A minibinder for a cyanobacterial FAS1 domain protein

The starting design is a helical minibinder of 90 residues that rests its first, third and fourth helices against a FAS1 domain-containing protein from Cyanophyceae. All structures and outcomes here are computed from models of the interface, and none is measured.

Starting binder: SRLERYYELANQFMDAVERGDPELAYRIAEEGVRRYEEEPPEEDEEERRQIKELVRMLEEAARVYEELKKKGASDKEIGNAMFNIRLKAQ

Target, possibly a single domain of the full protein: MATIVDIAVNTPGFSTLVTAVKVANLVEALQSPGPFTVFAPNDDAFAKLPDGTITSLVQNPPQLGRILKYHVVAGAYKAADLKRMGTVTSLEGSTIPIHGDNPLEVKNATVLAADIEAENGIIHVIDTVILMGLDPAHSFQDTNIPYKV

This is the structural model for those sequences.
Amino acid sequence: MATIVDIAVNTPGFSTLVTAVKVANLVEALQSPGPFTVFAPNDDAFAKLPDGTITSLVQNPPQLGRILKYHVVAGAYKAADLKRMGTVTSLEGSTIPIHGDNPLEVKNATVLAADIEAENGIIHVIDTVILMGLDPAHSFQDTNIPYKV
Amino acid sequence: SRLERYYELANQFMDAVERGDPELAYRIAEEGVRRYEEEPPEEDEEERRQIKELVRMLEEAARVYEELKKKGASDKEIGNAMFNIRLKAQ
């Protein structure tokens, strides 16, 4: 059975996601046993971002990695599980609201294909890149100033 | 706290942008700017710094909305500009 990364690499339409995962140095993490649930934007989802956005994110791997981790949840959750839960917490730490039913909505994204099983988790294909909200722990941080206690 | 209320406002702004409703995003941004102008500065220096950064984002979004609206930009064009403003806050 193929891992989440193997499926993304070998499925047409996920070239941007695969590149982003490599740039952010998340390949090894996503090859680990997990299990993980991944909300995977296809290439059309990335194309909806304003011009220049992907280029800017690739030039800022820590920010890109944070955004990619928002698409990842610890645990294996099928669409039915997600619907019952109503919210999930990403590896990034922020919550992801779940709405709708057939199609399921993950934050502002629509699930295009659900319940794709991998060796180390579950993939749900989404039509839009999702972004976390602002919070004091992650936003406007100055790397030269100690964390607020 | 006051800082929490500004984060709530900023996140309401971002949700409106994500839903493709730049007019709502604009009204929320204007409310944040108005509150900031009416309220005394926060005493805690770090909270004051963060509130100022949140308000700066909202001010920029409001300005961009007004300018693009005057130029006849579509809601999609305005929404994209606001999306870029919110992305810089990440």

On binder helix 1, Tyr7, Asn11 and Met14 gather around target Leu134, while Glu18 forms a salt bridge with target Lys107. Helix 3 lays Glu53 and Leu54 against target Phe140. Helix 4 sets Phe83 on a nonpolar patch of target Leu49, Pro50 and Leu131, and binder Arg86 and Gln90 hydrogen-bond to the backbone of target Met132. Each round makes one mutation in the binder, working from the best design so far and being compared with it.

Round 1 makes p.Gln90Ile at the binder's C terminus, where the glutamine lies against target Met132 as well as bonding to its backbone. With isoleucine in place, the target is predicted to be engaged far better than by the starting design. The old hydrogen bond goes, but Ile90 nestles against target Ile67, Leu131 and Met132, and its backbone bonds to target Arg66. A branched hydrocarbon probably suits these greasy neighbours better than an amide does. The mutation is carried forward.

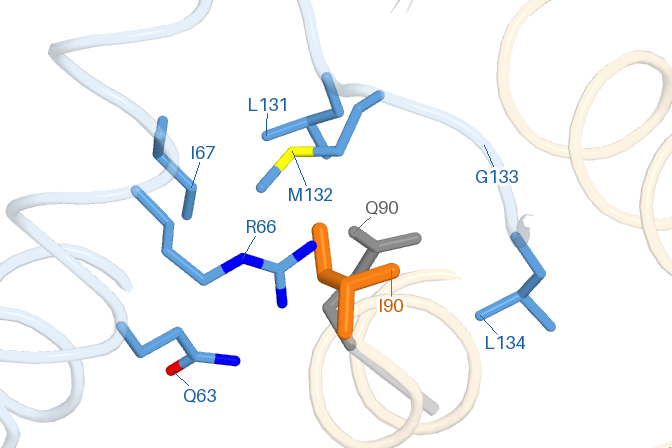
Binder p.Gln90Ile near target Arg66, Ile67, Leu131 and Met132, with the old side chain gray, the new one orange and target residues blue. In every panel, a dashed line is a polar contact in that particular model; the text follows the consensus of the predictions, so the two can differ.

Round 2 tries p.Phe83Met, replacing the ring that covers target Leu49, Pro50 and Leu131. Introduced into this binder, it is a setback for predicted binding. Methionine retains only target Pro50, and although binder Asn84 now reaches that proline too, binder Leu87 leaves target Leu57. A slender chain seems unable to span the patch as the ring does, so Phe83 stays.

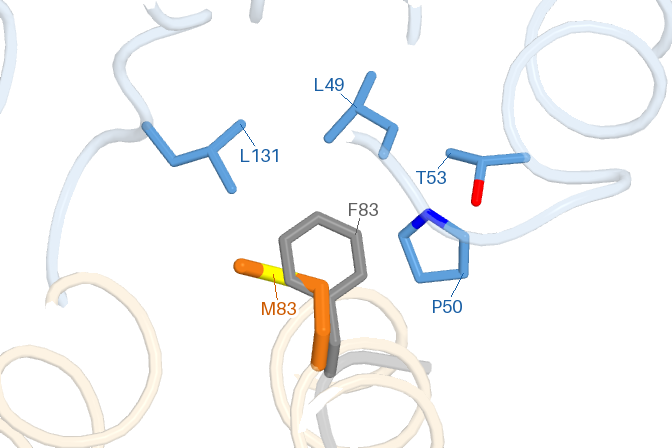
Binder p.Phe83Met beside target Leu49, Pro50, Thr53 and Leu131.

Round 3 brings p.Ala89Ser to the end of helix 4, where the alanine now rests on target Leu134. The note on this mutation is that computed binding goes down. Serine lies against target Phe140 instead, and binder Met14 picks up target Gly133. A hydroxyl may be poorly compensated for losing water in these nonpolar surroundings. Alanine is retained.

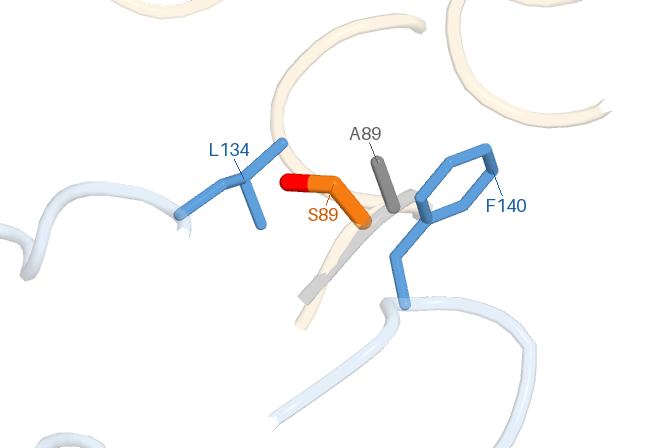
Binder p.Ala89Ser with target Leu134 and Phe140.

Round 4 tests p.Asn80Met on helix 4, at an asparagine that leans on target Pro50. With methionine there, the modelled binder engages the target less well than the best design so far. The new side chain meets the same proline and gains no partner, so the contacts leave the loss unexplained. The mutation is dropped.

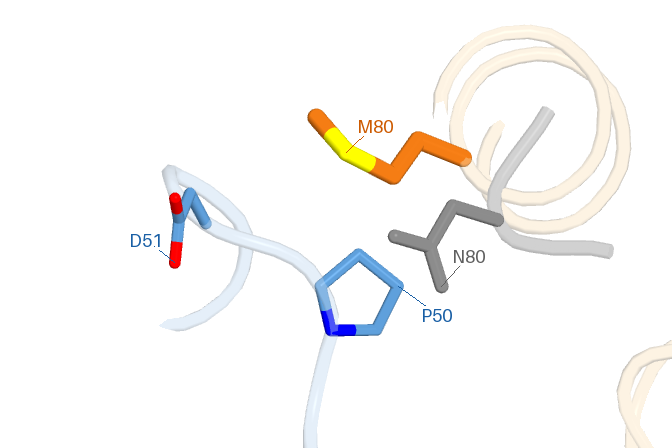
Binder p.Asn80Met next to target Pro50 and Asp51.

Round 5 makes p.Leu87Phe. This helix 4 leucine touches target Leu57, and its backbone hydrogen-bonds to target Gln63. In this binder, the mutation is a large setback for predicted binding. The ring keeps those contacts and adds target Thr53, Ile67 and Leu131, but binder Ile90 loses both its bond to target Arg66 and its packing with target Ile67. The ring probably crowds a valuable neighbour, a reminder that more contacts need not mean a better fit. Leu87 stays.

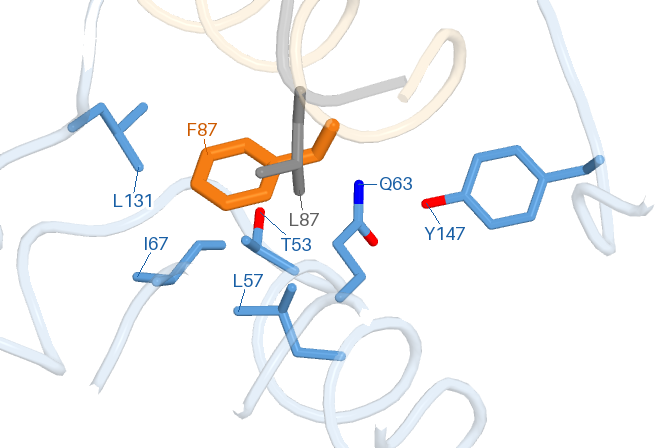
Binder p.Leu87Phe among target Thr53, Leu57, Gln63, Ile67 and Leu131.

Round 6 tries p.Ile90Met, changing the residue that sits against target Ile67, Leu131 and Met132. Here the note is that predicted binding falls sharply. Methionine still reaches target Ile67 and Met132, but gives up target Leu131 and the backbone bond to target Arg66. Being hydrophobic appears insufficient, and the compact shape of isoleucine may be what seats the chain end. Ile90 is kept.

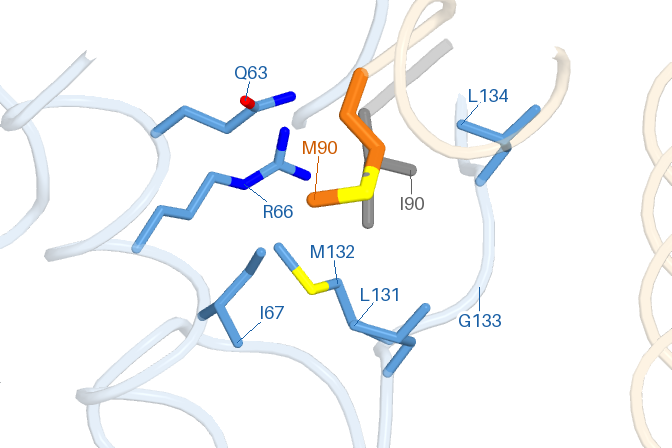
Binder p.Ile90Met with target Arg66, Ile67, Leu131 and Met132.

Round 7 turns to helix 3 with p.Arg49Ala, where the arginine currently lies against target Thr143. With alanine in place, the target is expected to be engaged about as well as before. Ala49 has no lasting contact with the target, which suggests that the arginine's contact contributes little. The best design so far keeps Arg49.

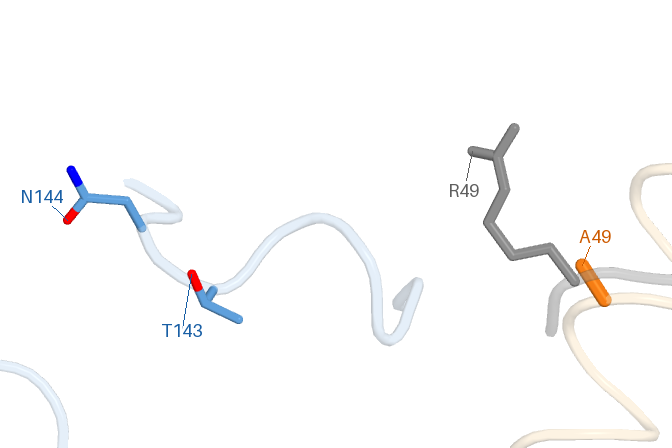
Binder p.Arg49Ala near target Thr143 and Asn144.

Round 8 tests p.Leu87Ile, exchanging the leucine beside target Leu57 and Gln63 for its isomer. Introduced here, it sets computed binding back. Isoleucine preserves both contacts and adds target Ile67 and Leu131, so the contacts alone do not account for the result. Branching nearer the backbone may fit this helical site less comfortably. Leucine remains.

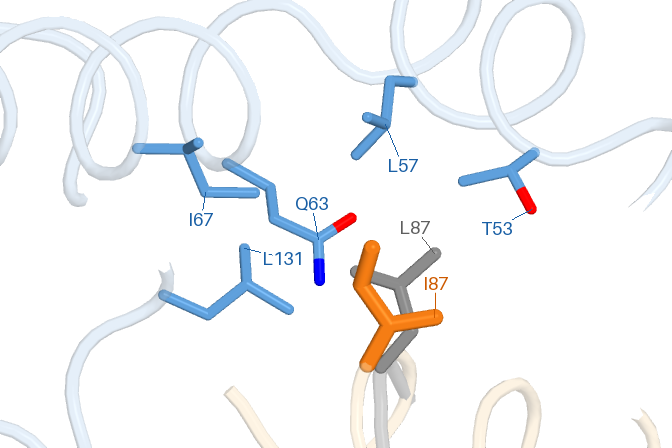
Binder p.Leu87Ile among target Leu57, Gln63, Ile67 and Leu131.

Round 9 makes p.Asn11Ser on helix 1, where the asparagine hydrogen-bonds to the backbone of target Leu134. For this mutation, predicted binding goes down. Serine only grazes that leucine, while binder Tyr7 loses target Asp135 and binder Ile90 loses target Ile67. Serine is probably too short to make a bond that helps hold the partners in register. Asn11 stays.

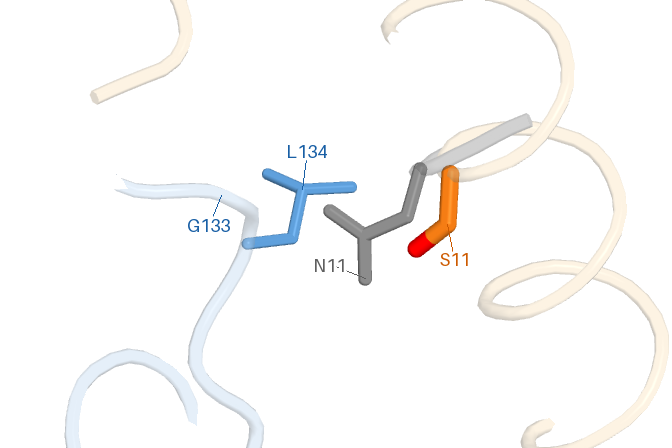
Binder p.Asn11Ser beside target Gly133 and Leu134.

Round 10 tries p.Ala89Lys at the alanine resting on target Leu134. With lysine in place, the modelled target is engaged far worse than by the best design so far. The lysine merely brushes that leucine and finds no charged partner. A long, charged chain may be awkward in this particular design, though so small a change in contacts hardly explains so large a loss. It is not adopted.

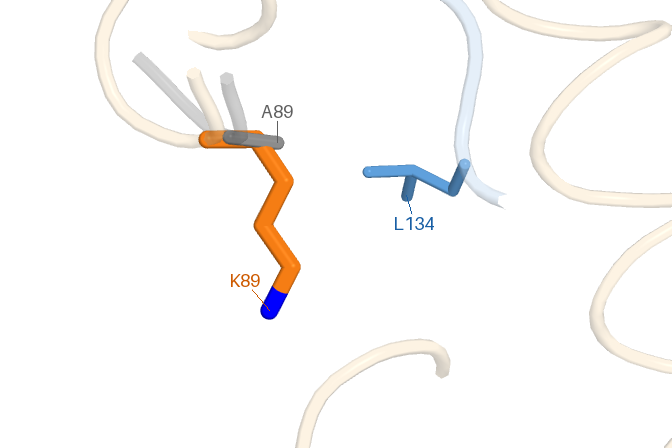
Binder p.Ala89Lys next to target Leu134.

Round 11 brings p.Gly79Tyr to helix 4, at a glycine with no consistent target contact. Introduced into this binder, it improves predicted binding. Tyrosine only skims target Pro50, but binder Asn11 gains packing with target Leu134, and binder Glu18 with target Asn108. The benefit may be indirect, since replacing a flexible glycine often steadies a helix. Tyr79 joins Ile90 in the best design so far.

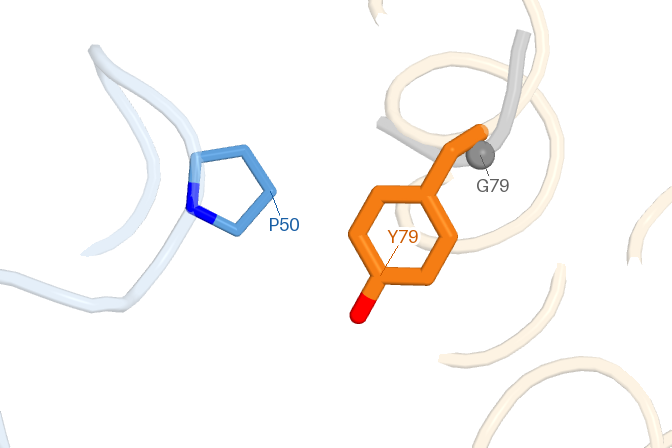
Binder p.Gly79Tyr next to target Pro50.

Round 12 makes p.Arg19Asp, reversing a charge on helix 1 at a residue without a regular target partner. The note this time is that computed binding stays put. Aspartate also stays clear of the target, which probably explains why the charge matters so little in this design. Arg19 is retained.

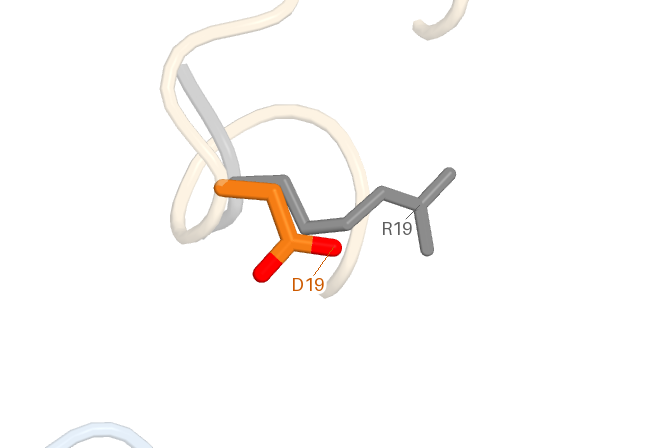
Binder p.Arg19Asp, with no target residue close enough to be drawn.

Round 13 repeats p.Asn80Met, now next to binder Tyr79, with the asparagine still on target Pro50. With the mutation in place, predicted engagement is worse than for the best design so far. Methionine keeps the proline contact, while binder Leu87 parts from target Leu57. Both attempts suggest that extra hydrophobic length finds nothing useful here, and Asn80 stays.

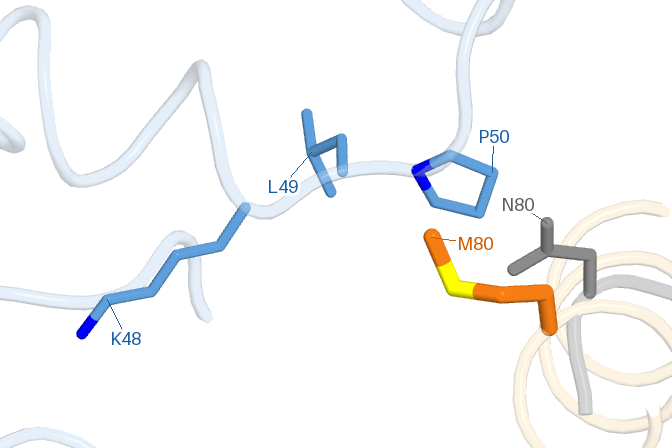
Binder p.Asn80Met near target Lys48, Leu49 and Pro50.

Round 14 tests p.Ala89Met, at an alanine that by now only brushes target Leu134. In this binder, it is a setback for modelled binding. Methionine makes glancing contact with target Leu134 and Pro146, and the binder shifts on the target. Binder Tyr79 and Leu87 gain packing with target Pro50 and Leu131 respectively, but binder Glu53 and Leu54 come off target Phe140, and binder Leu87 off target Leu57. The shift seems to cost more than it returns, so alanine stays.

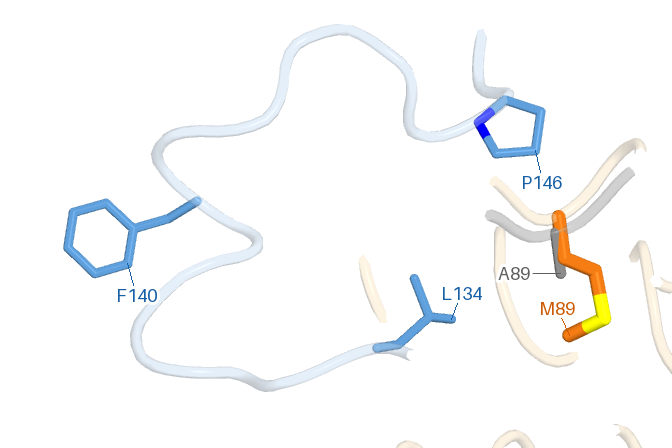
Binder p.Ala89Met with target Leu134, Phe140 and Pro146.

Round 15 makes p.Ile90Gln, putting the original residue where isoleucine meets target Ile67, Leu131 and Met132. On this reversal, predicted binding goes down. Glutamine bonds to the backbones of target Met132 and Gly133 and lies against target Met132 and Leu134, but leaves target Ile67 and Leu131. The hydrogen bonds apparently do not repay the lost nonpolar packing. Ile90 is kept.

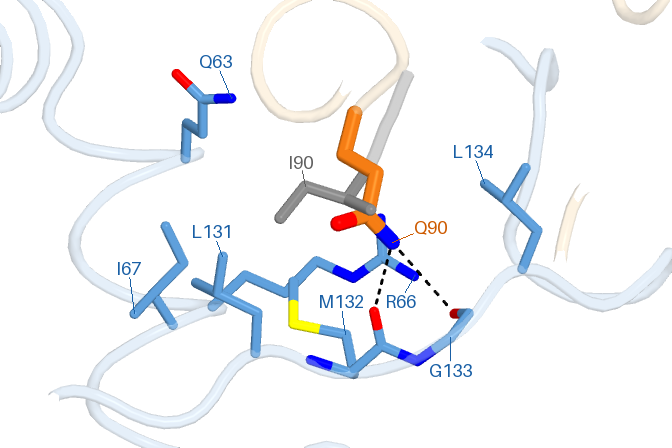
Binder p.Ile90Gln among target Ile67, Leu131, Met132, Gly133 and Leu134.

Round 16 tries p.Leu54Ile on helix 3, where the leucine lies against target Phe140. With isoleucine in place, the target is predicted to be held about as well as by the best design so far. The ring contact survives, and binder Met14 gains target Gly133. Either isomer seems to offer the ring an adequate surface, and Leu54 is left in place.

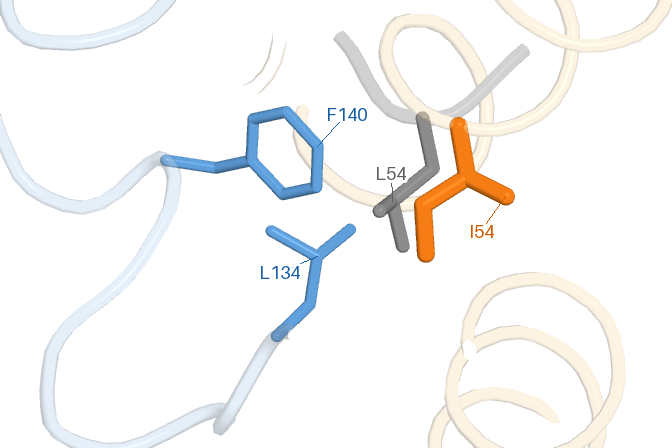
Binder p.Leu54Ile beside target Leu134 and Phe140.

Round 17 tests p.Arg49Phe, at an arginine now only just reaching target Thr143. Introduced into this design, it is a setback for computed binding. The ring makes only a faint contact with target Tyr147. Since alanine is tolerated in round 7, the cost may come from a large hydrophobic group left poorly buried more than from the missing charge. Arg49 stays.

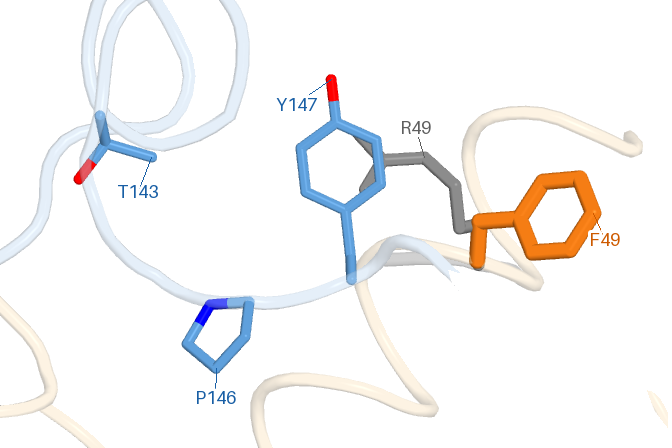
Binder p.Arg49Phe near target Thr143, Pro146 and Tyr147.

Round 18 makes p.Glu18Asp, shortening the helix 1 residue that forms a salt bridge with target Lys107 and touches target Asn108. The note here is that predicted binding goes up. The salt bridge disappears, and Asp18 bonds through its backbone to target Asn108. Binder Met14, Arg19 and Tyr79 also settle against target Gly133, Asn108 and Pro50 respectively. The shorter chain may allow a snugger fit that outweighs the ion pair. The mutation is carried forward.

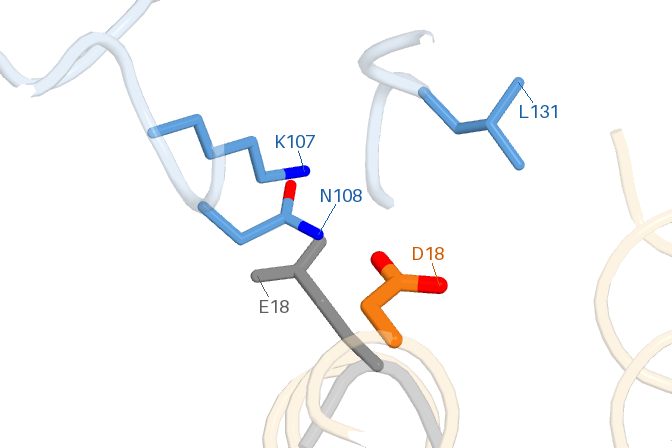
Binder p.Glu18Asp with target Lys107, Asn108 and Leu131.

Round 19 applies p.Ala89Lys to this updated design, whose alanine lightly touches target Leu134 and Phe140. With lysine in place, modelled engagement is about the same as for the best design so far. Lysine again just brushes target Leu134, so its contacts do not explain the contrast with round 10. The cost of a mutation appears to depend on the rest of the binder. Ala89 is retained.

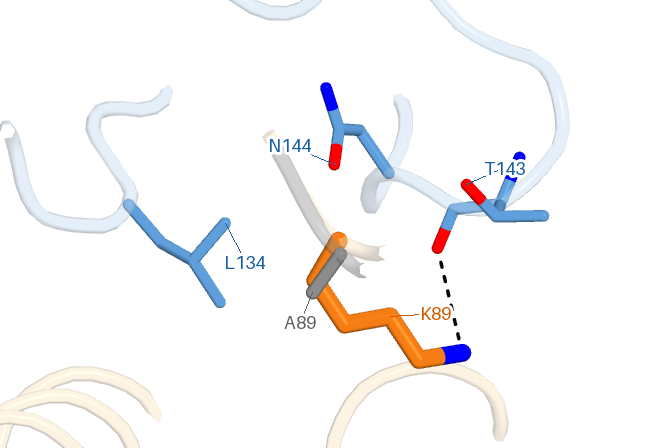
Binder p.Ala89Lys near target Leu134, Thr143 and Asn144.

The best design overall is p.Glu18Asp/p.Gly79Tyr/p.Gln90Ile. It is predicted to bind far better than the starting design, and its interface is modelled with confidence.

Final binder: SRLERYYELANQFMDAVDRGDPELAYRIAEEGVRRYEEEPPEEDEEERRQIKELVRMLEEAARVYEELKKKGASDKEIYNAMFNIRLKAI

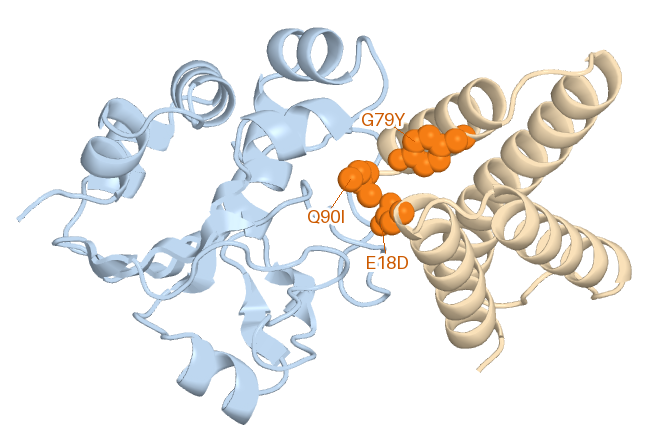
The final complex, with the target pale blue, the binder pale orange and the side chains that differ from the start as orange spheres.

Against this target, the predictions favor well-fitted nonpolar side chains on and just beyond helix 4. Binder position 83 does better with an aromatic ring across target Leu49, Pro50 and Leu131, position 87 with leucine, and position 90 with isoleucine against target Leu131 and Met132. Tyrosine is preferred to glycine at binder position 79, and asparagine to methionine at 80. On helix 1, the models favor Asn11 for its bond to the backbone of target Leu134, and the short Asp18 beside target Asn108. Leucine or isoleucine serves at binder position 54, against target Phe140. Binder Tyr7, Met14, Glu53 and Arg86 also carry the interface, though their alternatives are untested.

The predictions argue against methionine at binder positions 80, 83, 89 and 90, glutamine at 90, serine at 11, phenylalanine at 49, and phenylalanine or isoleucine at 87. Alanine is the safest choice at 89, where no replacement tried improves predicted binding. Overall, they favor side chains whose shape fits the target and leaves their neighbours seated, over those that simply add bulk or contacts.